# Shaping a minibinder against a DinB-like protein

A phenylalanine stands out on a loop of the target, a DinB-like domain-containing protein from Flavobacteriia, and side chains from two helices of a 67-residue minibinder gather around its ring.

Target sequence: MTKLQLILDQLGSHIPDFEKTNPVVSQSTIGWQIDNSLLVINNVVDRLKDSDSKNYKWKFNKYRILIRITNTIPRGKVRVPKSVKPIDVATIEELKTKLELARKNIADIPTLPANSYFTHPFFGDLNVKPAIWFLKLHTKHHLKIIEDILNK

Starting binder sequence: GKRPLSLEEYAREAAFWFGTEIDPDDFARFGRRRGYDRRLARATTEEERAQVAMDIFFDYQADRARR

Computed backbone of the complex, before any changes:
Amino acid sequence: MTKLQLILDQLGSHIPDFEKTNPVVSQSTIGWQIDNSLLVINNVVDRLKDSDSKNYKWKFNKYRILIRITNTIPRGKVRVPKSVKPIDVATIEELKTKLELARKNIADIPTLPANSYFTHPFFGDLNVKPAIWFLKLHTKHHLKIIEDILNK
Amino acid sequence: GKRPLSLEEYAREAAFWFGTEIDPDDFARFGRRRGYDRRLARATTEEERAQVAMDIFFDYQADRARR
């Protein structure tokens, strides 16, 4: 099992807690944390599959280096105004469906050319290796928040 | 053709891609006050815009942490 597959299994294990919230930690539910992570995984893999790998060009981005050193995404402490809320709350069934799709998508990644890529609005173009790095970073970010919701 | 994203659109992208809760109007107001709209307007490549967008995001999250 790859590290990304193990991290996805950990994320999926929290689906039964999808309605839980802890306003000291986040204004959103555990379900939102899971849903955002799964949407990002499935979106990234879809874009990798749709890319023309011959068009990939490496470009320097200092934030890839900075974030690799810290291994974290900044979380901001102050609550957002209540007018900013999720449009929809995913159901258990929707979360399970997205999880199953994410498992299949992650398993497909090794079949892709190495220079398959997607465009991250903040990191620029990421091919397969840095895309896997980003997916691990992003999913672990949500797992840390979920653990804080449950334990603090 | 690709048009540059607005500050409000960058806020929504940050909320999605970094998994964080962001008020687009507050983010955009912050960005305009700090001159990031002008920095985005001067950027000529997607890579330059991505780096400015990341500058905004880090600056904004640090500001929120101090509030």

All structures and outcomes here are computed rather than measured, so real binding may differ. Every mutation is in the binder, and each variant is built from and compared with the template, meaning the best design so far.

## Helix 4 and the stretch around the end of helix 1

The target's loop phenylalanine, Phe122, lies between binder helices 1 and 4, and Ala15→Ser + Phe57→Trp + Phe58→Met + Asp59→Glu alters both helices. Binder Phe57 rests on target Ile73 and Pro74, and Phe58 on target Tyr63, Leu66, Ile67 and Pro74. Ala15 only grazes the target, and Asp59 makes no lasting contact. The predicted verdict is detrimental, so the template stays. Trp57 merely brushes the surface, and Met58 keeps only target Tyr63 and Pro74. A poor fit of the larger ring at 57 may contribute, but no mutation is isolated.

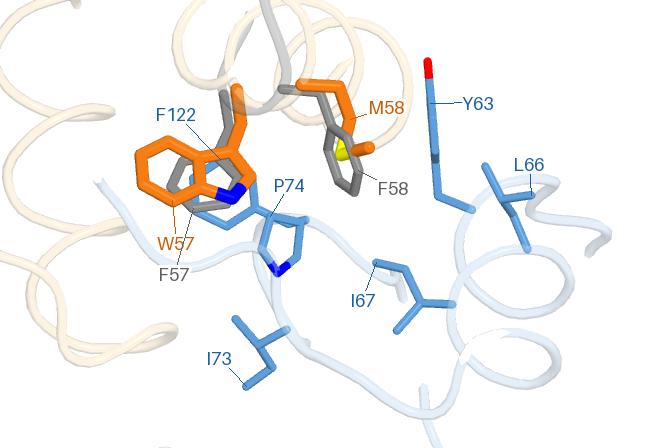
Phe58→Met and Phe57→Trp near target Tyr63, Ile73 and Pro74, with old side chains gray, new ones orange and target residues blue. In every panel, a dashed line is a polar contact in that particular model; the discussion ignores those that don't recur across predictions.

Glu47→Asp shortens a helix 4 acid that lies against target Lys59 and hydrogen-bonds to target Asn61. The variant is expected to keep about the template's affinity and is not retained. Asp47 trades the hydrogen bond for a salt bridge with Lys59, plausibly an even exchange.

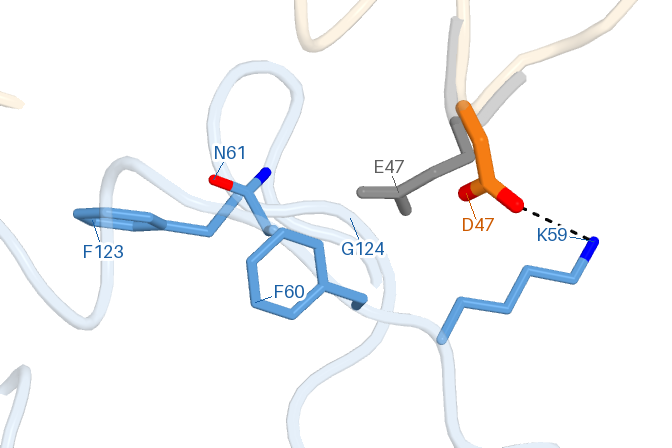
Glu47→Asp beside target Lys59 and Asn61.

Thr20→Val changes a residue in the loop after helix 1 that skims target Trp32 and Arg75. Taken on its own, it is predicted to favor binding, and the variant becomes the template. Val20 lightly touches target Ile73, Pro74 and His141. Elsewhere, binder Arg64 gains contact with target Gly76, while binder Phe57 leaves Ile73. A methyl in place of a hydroxyl may suit these largely nonpolar neighbors, though such faint contacts explain little.

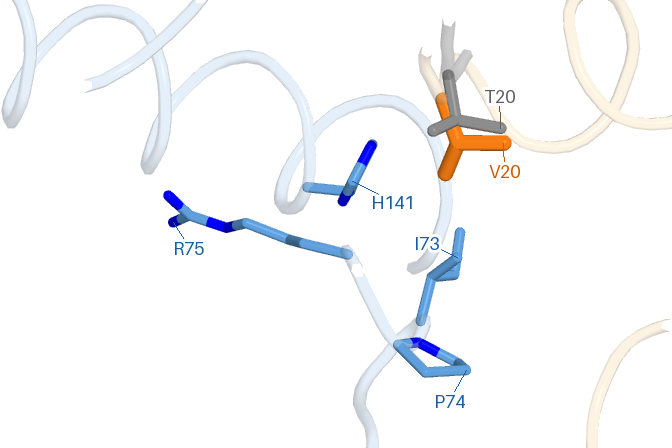
Thr20→Val near target Ile73, Pro74 and His141.

Ala65→Arg puts a long, positive side chain on helix 4, where alanine just reaches target Lys77. The modeled complex is essentially unaffected, and the template stands. Arg65 meets target Gly76 and hydrogen-bonds to the backbone of target Arg75, but binder Gln61 loses its own bond to that backbone. One donor seems simply to replace another.

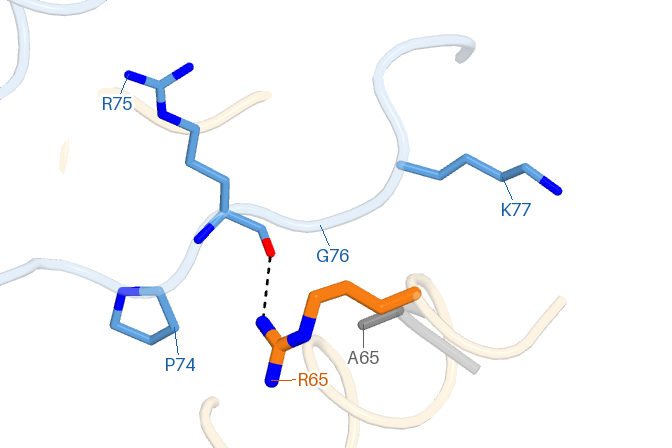
Ala65→Arg beside target Arg75, Gly76 and Lys77.

Ala50→Met enlarges a helix 4 residue that sits against target Phe122. Of the two designs, the template is the better predicted binder. Met50 contacts target Gly124 instead of the ring, which suggests that the space beside Phe122 fits a methyl group better than a long chain.

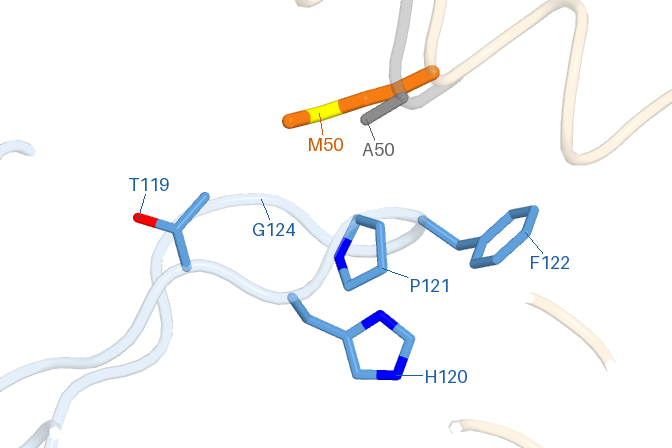
Ala50→Met near target Phe122 and Gly124.

Phe18→Ser removes a helix 1 ring nestled among target Ile73, His120, Phe122 and Phe123. The computed verdict is strongly detrimental. Ser18 keeps the backbone hydrogen bond to target His141 but none of the packing, and binder Glu13 also loses Phe122. A small polar group probably leaves this hydrophobic pocket unfilled.

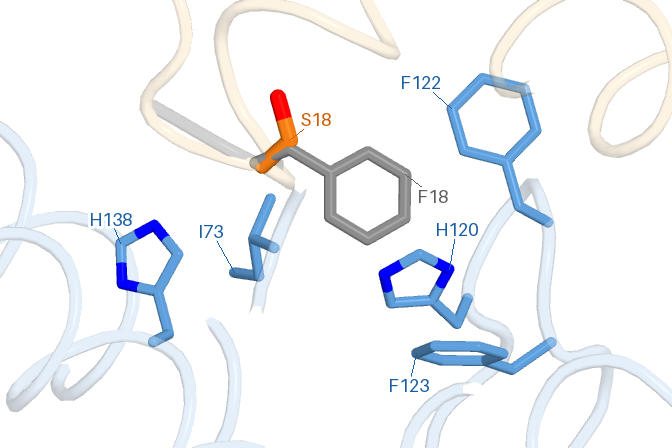
Phe18→Ser among target Ile73, His120, Phe122 and Phe123.

Phe58→Leu trims a helix 4 residue that now touches target Tyr63, Ile67 and Pro74. The variant is predicted to gain affinity and becomes the template, carrying Val20 with it. Leu58 keeps Tyr63 and Pro74, and binder Phe57 gains target Phe122. Leucine may let its neighbor settle more comfortably. Met58 reached the same two partners in a losing combination, so a contact list alone cannot settle a design's fate.

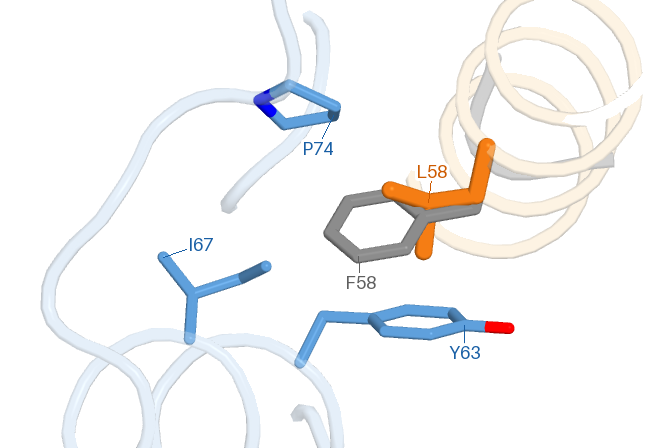
Phe58→Leu against target Tyr63, Ile67 and Pro74.

## The tip of helix 4

Arg64→Leu removes a charge from a residue lying against target Gly76. By itself the mutation appears binding-neutral in the prediction, and it is set aside. Leu64 touches the same glycine, and the backbone of binder Arg67 gains a hydrogen bond to target Lys77. The glycine contact apparently needs no charge.

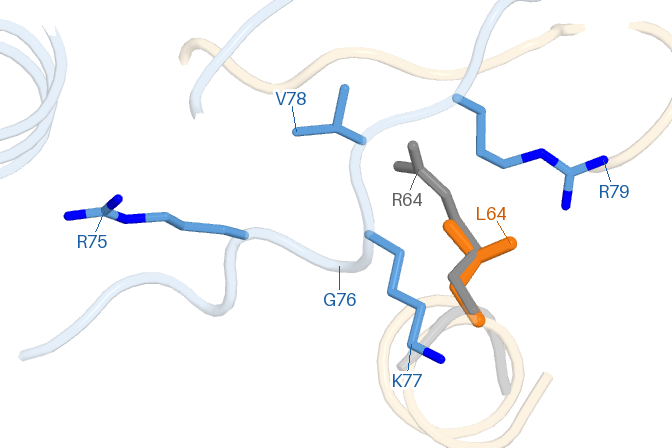
Arg64→Leu along the target stretch from Arg75 to Arg79.

Ala65→Arg returns, now on the Leu58 template, where the alanine grazes target Gly76 and Lys77. The modeled complex is about as stable as before, so alanine stays. Arg65 again takes over from binder Gln61 in bonding to the backbone of target Arg75. Binder Arg64 adds a hydrogen bond to the backbone of target Arg79, without evident benefit.

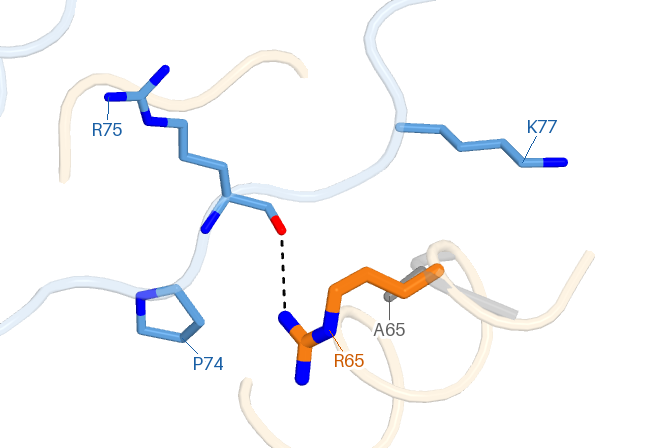
Ala65→Arg near target Pro74, Arg75 and Lys77.

## Helix 1 and the loop that follows

Phe16→Gln replaces a helix 1 residue whose ring covers target Leu39 and Val40 and whose backbone hydrogen-bonds to target Asn36. Between template and variant, the prediction favors the template by far. Gln16 makes only glancing contacts and loses the backbone bond. An amide is probably a poor partner for this aliphatic patch.

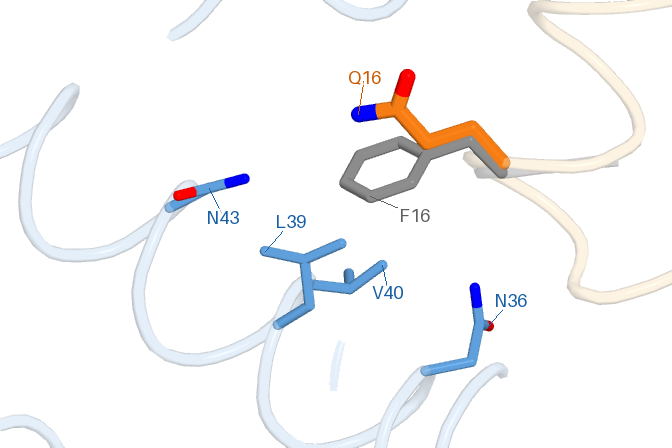
Phe16→Gln facing target Asn36, Leu39 and Val40.

Glu21→Tyr changes a loop residue that hydrogen-bonds to target Ser26 and Ser28 and to the backbone of target Gln27 and Ser28. The predicted effect is detrimental. Tyr21 leans on Gln27 without any of those bonds, and binder Phe16 and Phe57 lose some packing. A compact carboxylate can accept several hydrogen bonds at once, which a phenol probably cannot reproduce here.

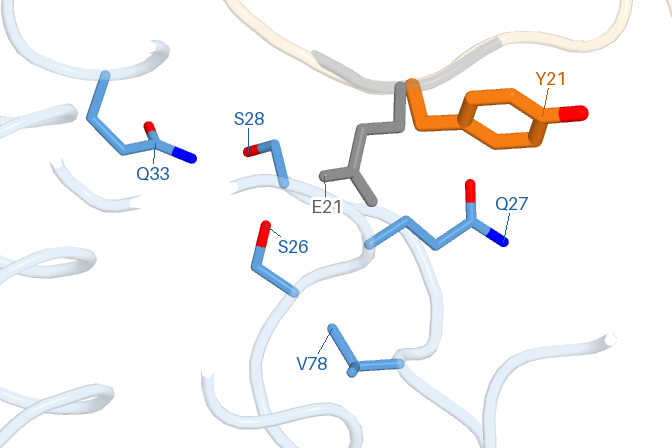
Glu21→Tyr beside target Ser26, Gln27 and Ser28.

Asp23→Ile, further along that loop, replaces an acid that brushes target Val80 and Pro81. The variant is expected to roughly match the template's affinity and is not adopted. Ile23 finds no steady partner, suggesting that the position is too peripheral for added hydrophobicity to help.

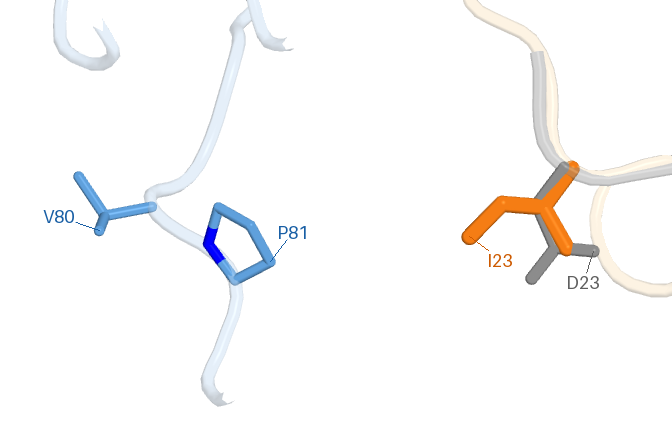
Asp23→Ile near target Val80 and Pro81.

Phe16→Ser puts a small polar residue in place of the ring over target Leu39 and Val40. Alone, it is predicted to disfavor binding strongly. Ser16 loses the packing and the backbone bond to target Asn36, and new backbone bonds from binder Trp17 and Arg67 do not compensate. Two polar replacements of different lengths now point to a need for nonpolar bulk.

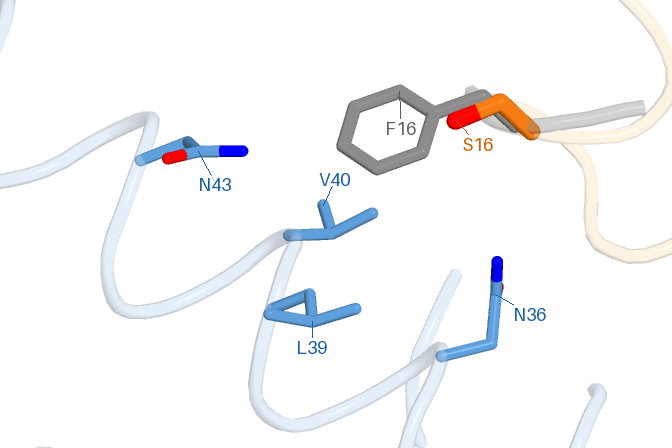
Phe16→Ser facing target Asn36, Leu39 and Val40.

## Around target Phe122 and Tyr63

Glu13→Val + Glu21→Gln + Gln51→Glu + Met54→Val spans the interface. Binder Glu13, on helix 1, touches target Pro121 and Phe122, and Glu21 holds the target's Ser26 to Ser28 loop. On helix 4, Gln51 bonds to the backbone of target Phe60, and Met54 contacts target Tyr63, Phe122 and Phe123. The modeled complex is greatly destabilized. Val13 keeps its partners and Gln21 most of its bonds, but Glu51 loses the Phe60 bond and Val54 no longer reaches Phe123. Several small losses may add up, though their shares are unknown.

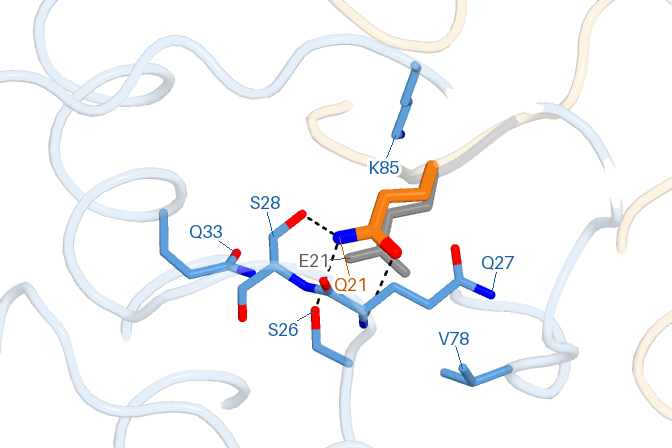
Glu21→Gln beside target Ser26, Gln27 and Ser28.

Glu13→Tyr + Met54→Val + Asp55→Ile + Arg67→Gln again alters two neighbors of target Phe122. It also replaces Asp55 on helix 4, which hydrogen-bonds to target Tyr63, and the terminal Arg67, which has no steady partner. Of the two designs, the template is by far the better predicted binder. The variant cannot be placed reliably on the target, so contacts offer no explanation. Val54 appears in both this combination and the previous one, making it a suspect but no more.

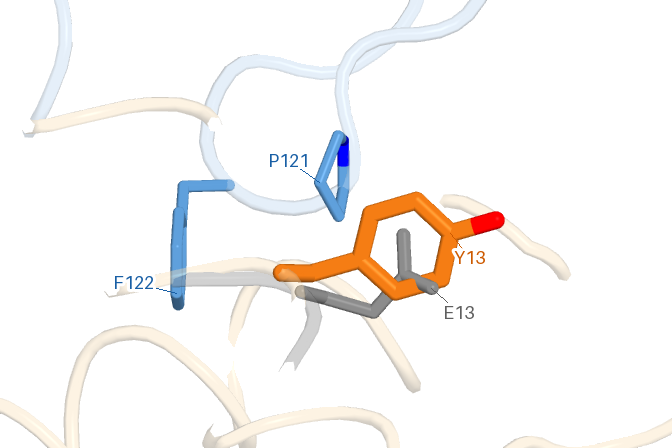
Glu13→Tyr near target Pro121 and Phe122.

Ala53→Met enlarges another helix 4 alanine that abuts target Phe122. The computed verdict is strongly detrimental. Met53 still touches the ring, but binder Glu13, Met54 and Phe57 lose target Pro121, Phe123 and Phe122, respectively. The added bulk probably wedges its neighbors away from the target.

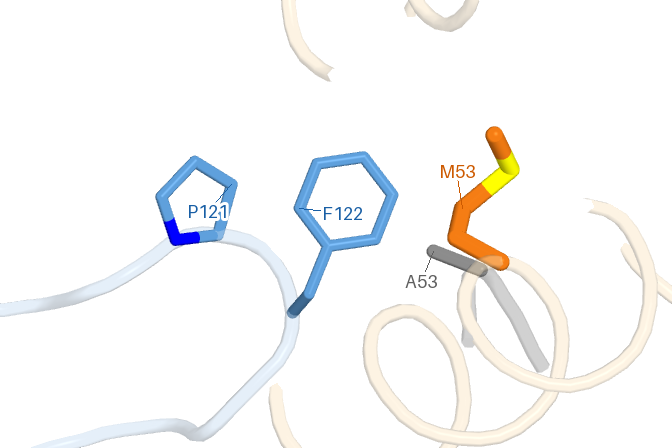
Ala53→Met beside target Pro121 and Phe122.

Glu21→Pro + Ala50→Met + Gln51→Glu + Gln61→Met replaces the residues that meet the target's serine loop, Phe122 and Phe60, along with Gln61 on helix 4, which bonds to the backbone of target Pro74 and Arg75. The variant is predicted to lose affinity. Pro21 rests on target Trp32, Met50 shifts to target Pro121 and Gly124, Glu51 hardly engages, and Met61 lies against Arg75. The lost hydrogen bonds may matter, and Ala50→Met was already unfavorable alone.

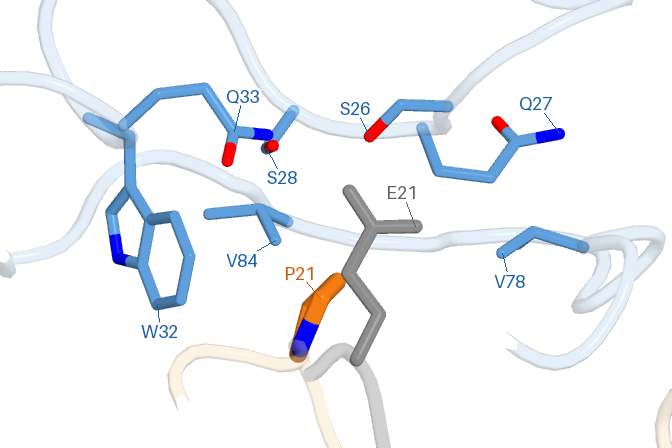
Glu21→Pro near target Ser26, Gln27, Ser28 and Trp32.

Phe18→Arg + Val20→Ser + Ala50→Leu + Arg67→Val changes the ring in the target's Ile73 and Phe123 pocket, the lightly engaged valine nearby, an alanine against target Phe122 and the free terminus. Together these mutations are predicted to disfavor binding strongly. No dependable arrangement of the complex emerges, so there are no new contacts to read. A charge in the hydrophobic pocket and bulk at position 50 are plausible causes, although neither is isolated here.

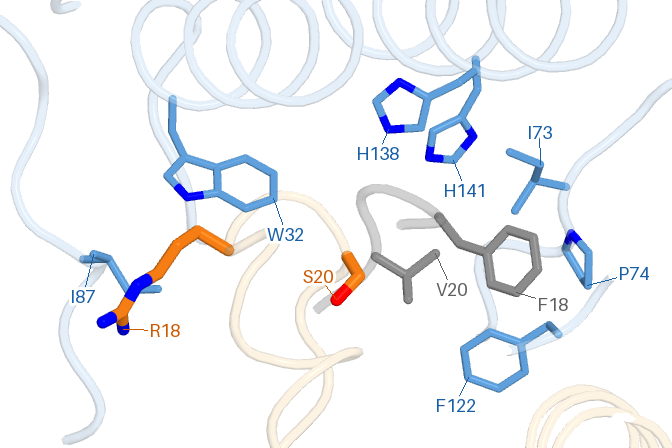
Phe18→Arg and Val20→Ser, laid onto the template's pose, near target Ile73, Phe122 and His141.

Ala14→Leu + Gln51→Asn + Gln61→Met + Ala65→Arg involves both helices. Binder Ala14, on helix 1, touches target Phe122. Gln51 bonds to the target backbone at Phe60, Gln61 does so at Pro74 and Arg75, and Ala65 skims target Gly76 and Lys77. The modeled complex is stabilized, and the variant becomes the template. Leu14 stays on Phe122, while Asn51 lies against target Tyr63 and bonds to it through its own backbone. Met61 covers Pro74 and Arg75, Arg65 makes only light contact, and binder Arg64 gains a backbone-to-backbone bond with Lys77. Added nonpolar surface at 14 and 61 may help, but the credit belongs to the set: Arg65 was neutral alone, and Met61 also appeared in a losing combination.

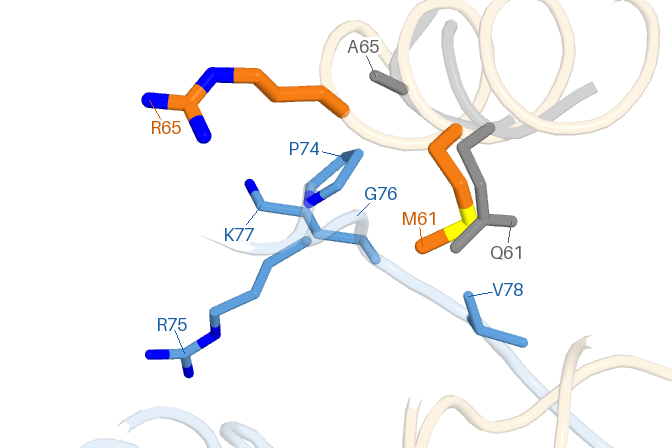
Gln61→Met and Ala65→Arg along the target loop from Pro74 to Val78.

## The whole interface

The best design overall carries Ala14→Leu + Thr20→Val + Gln51→Asn + Phe58→Leu + Gln61→Met + Ala65→Arg. It is predicted to bind far better than the starting design, and its interface is modeled with confidence.

Final binder sequence: GKRPLSLEEYARELAFWFGVEIDPDDFARFGRRRGYDRRLARATTEEERANVAMDIFLDYMADRRRR

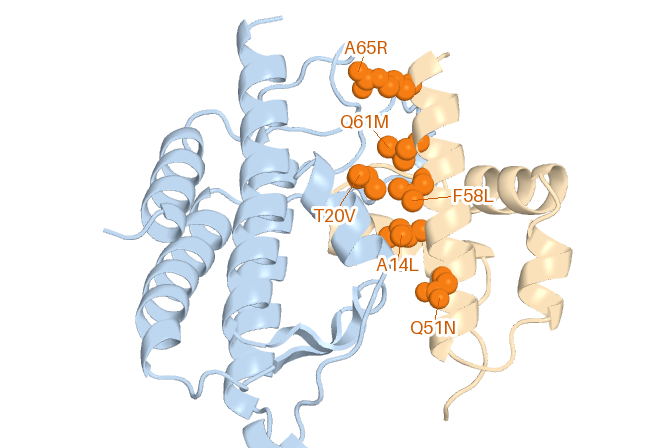
The final complex, with the target pale blue, the binder pale orange and side chains that differ from the start as orange spheres.

The predictions favor a binder anchored by aromatic residues on helix 1. Phe16 covers target Leu39 and Val40, and Phe18 fills the pocket formed by target Ile73, His120, Phe122 and Phe123. Between them, Trp17 reaches a broad surface including target Val44, Phe118 and Phe134, although no variant tests it. In the following loop, the favored residues are valine at 20 and a hydrogen-bonding glutamate at 21.

Around target Phe122, the preferred size depends on the position: leucine is accommodated at binder position 14, whereas 50 and 53 do better as alanine than as methionine. Along target Tyr63 and Pro74, leucine is favored over phenylalanine at 58, accompanied in the best design by Asn51, Met54, Asp55, Phe57 and Met61. Binder positions 23, 47, 64 and 65 tolerate the single mutations tried. The predictions argue against polar replacements at 16 or 18, extra bulk at 50 or 53, and giving up the hydrogen bonds at 21.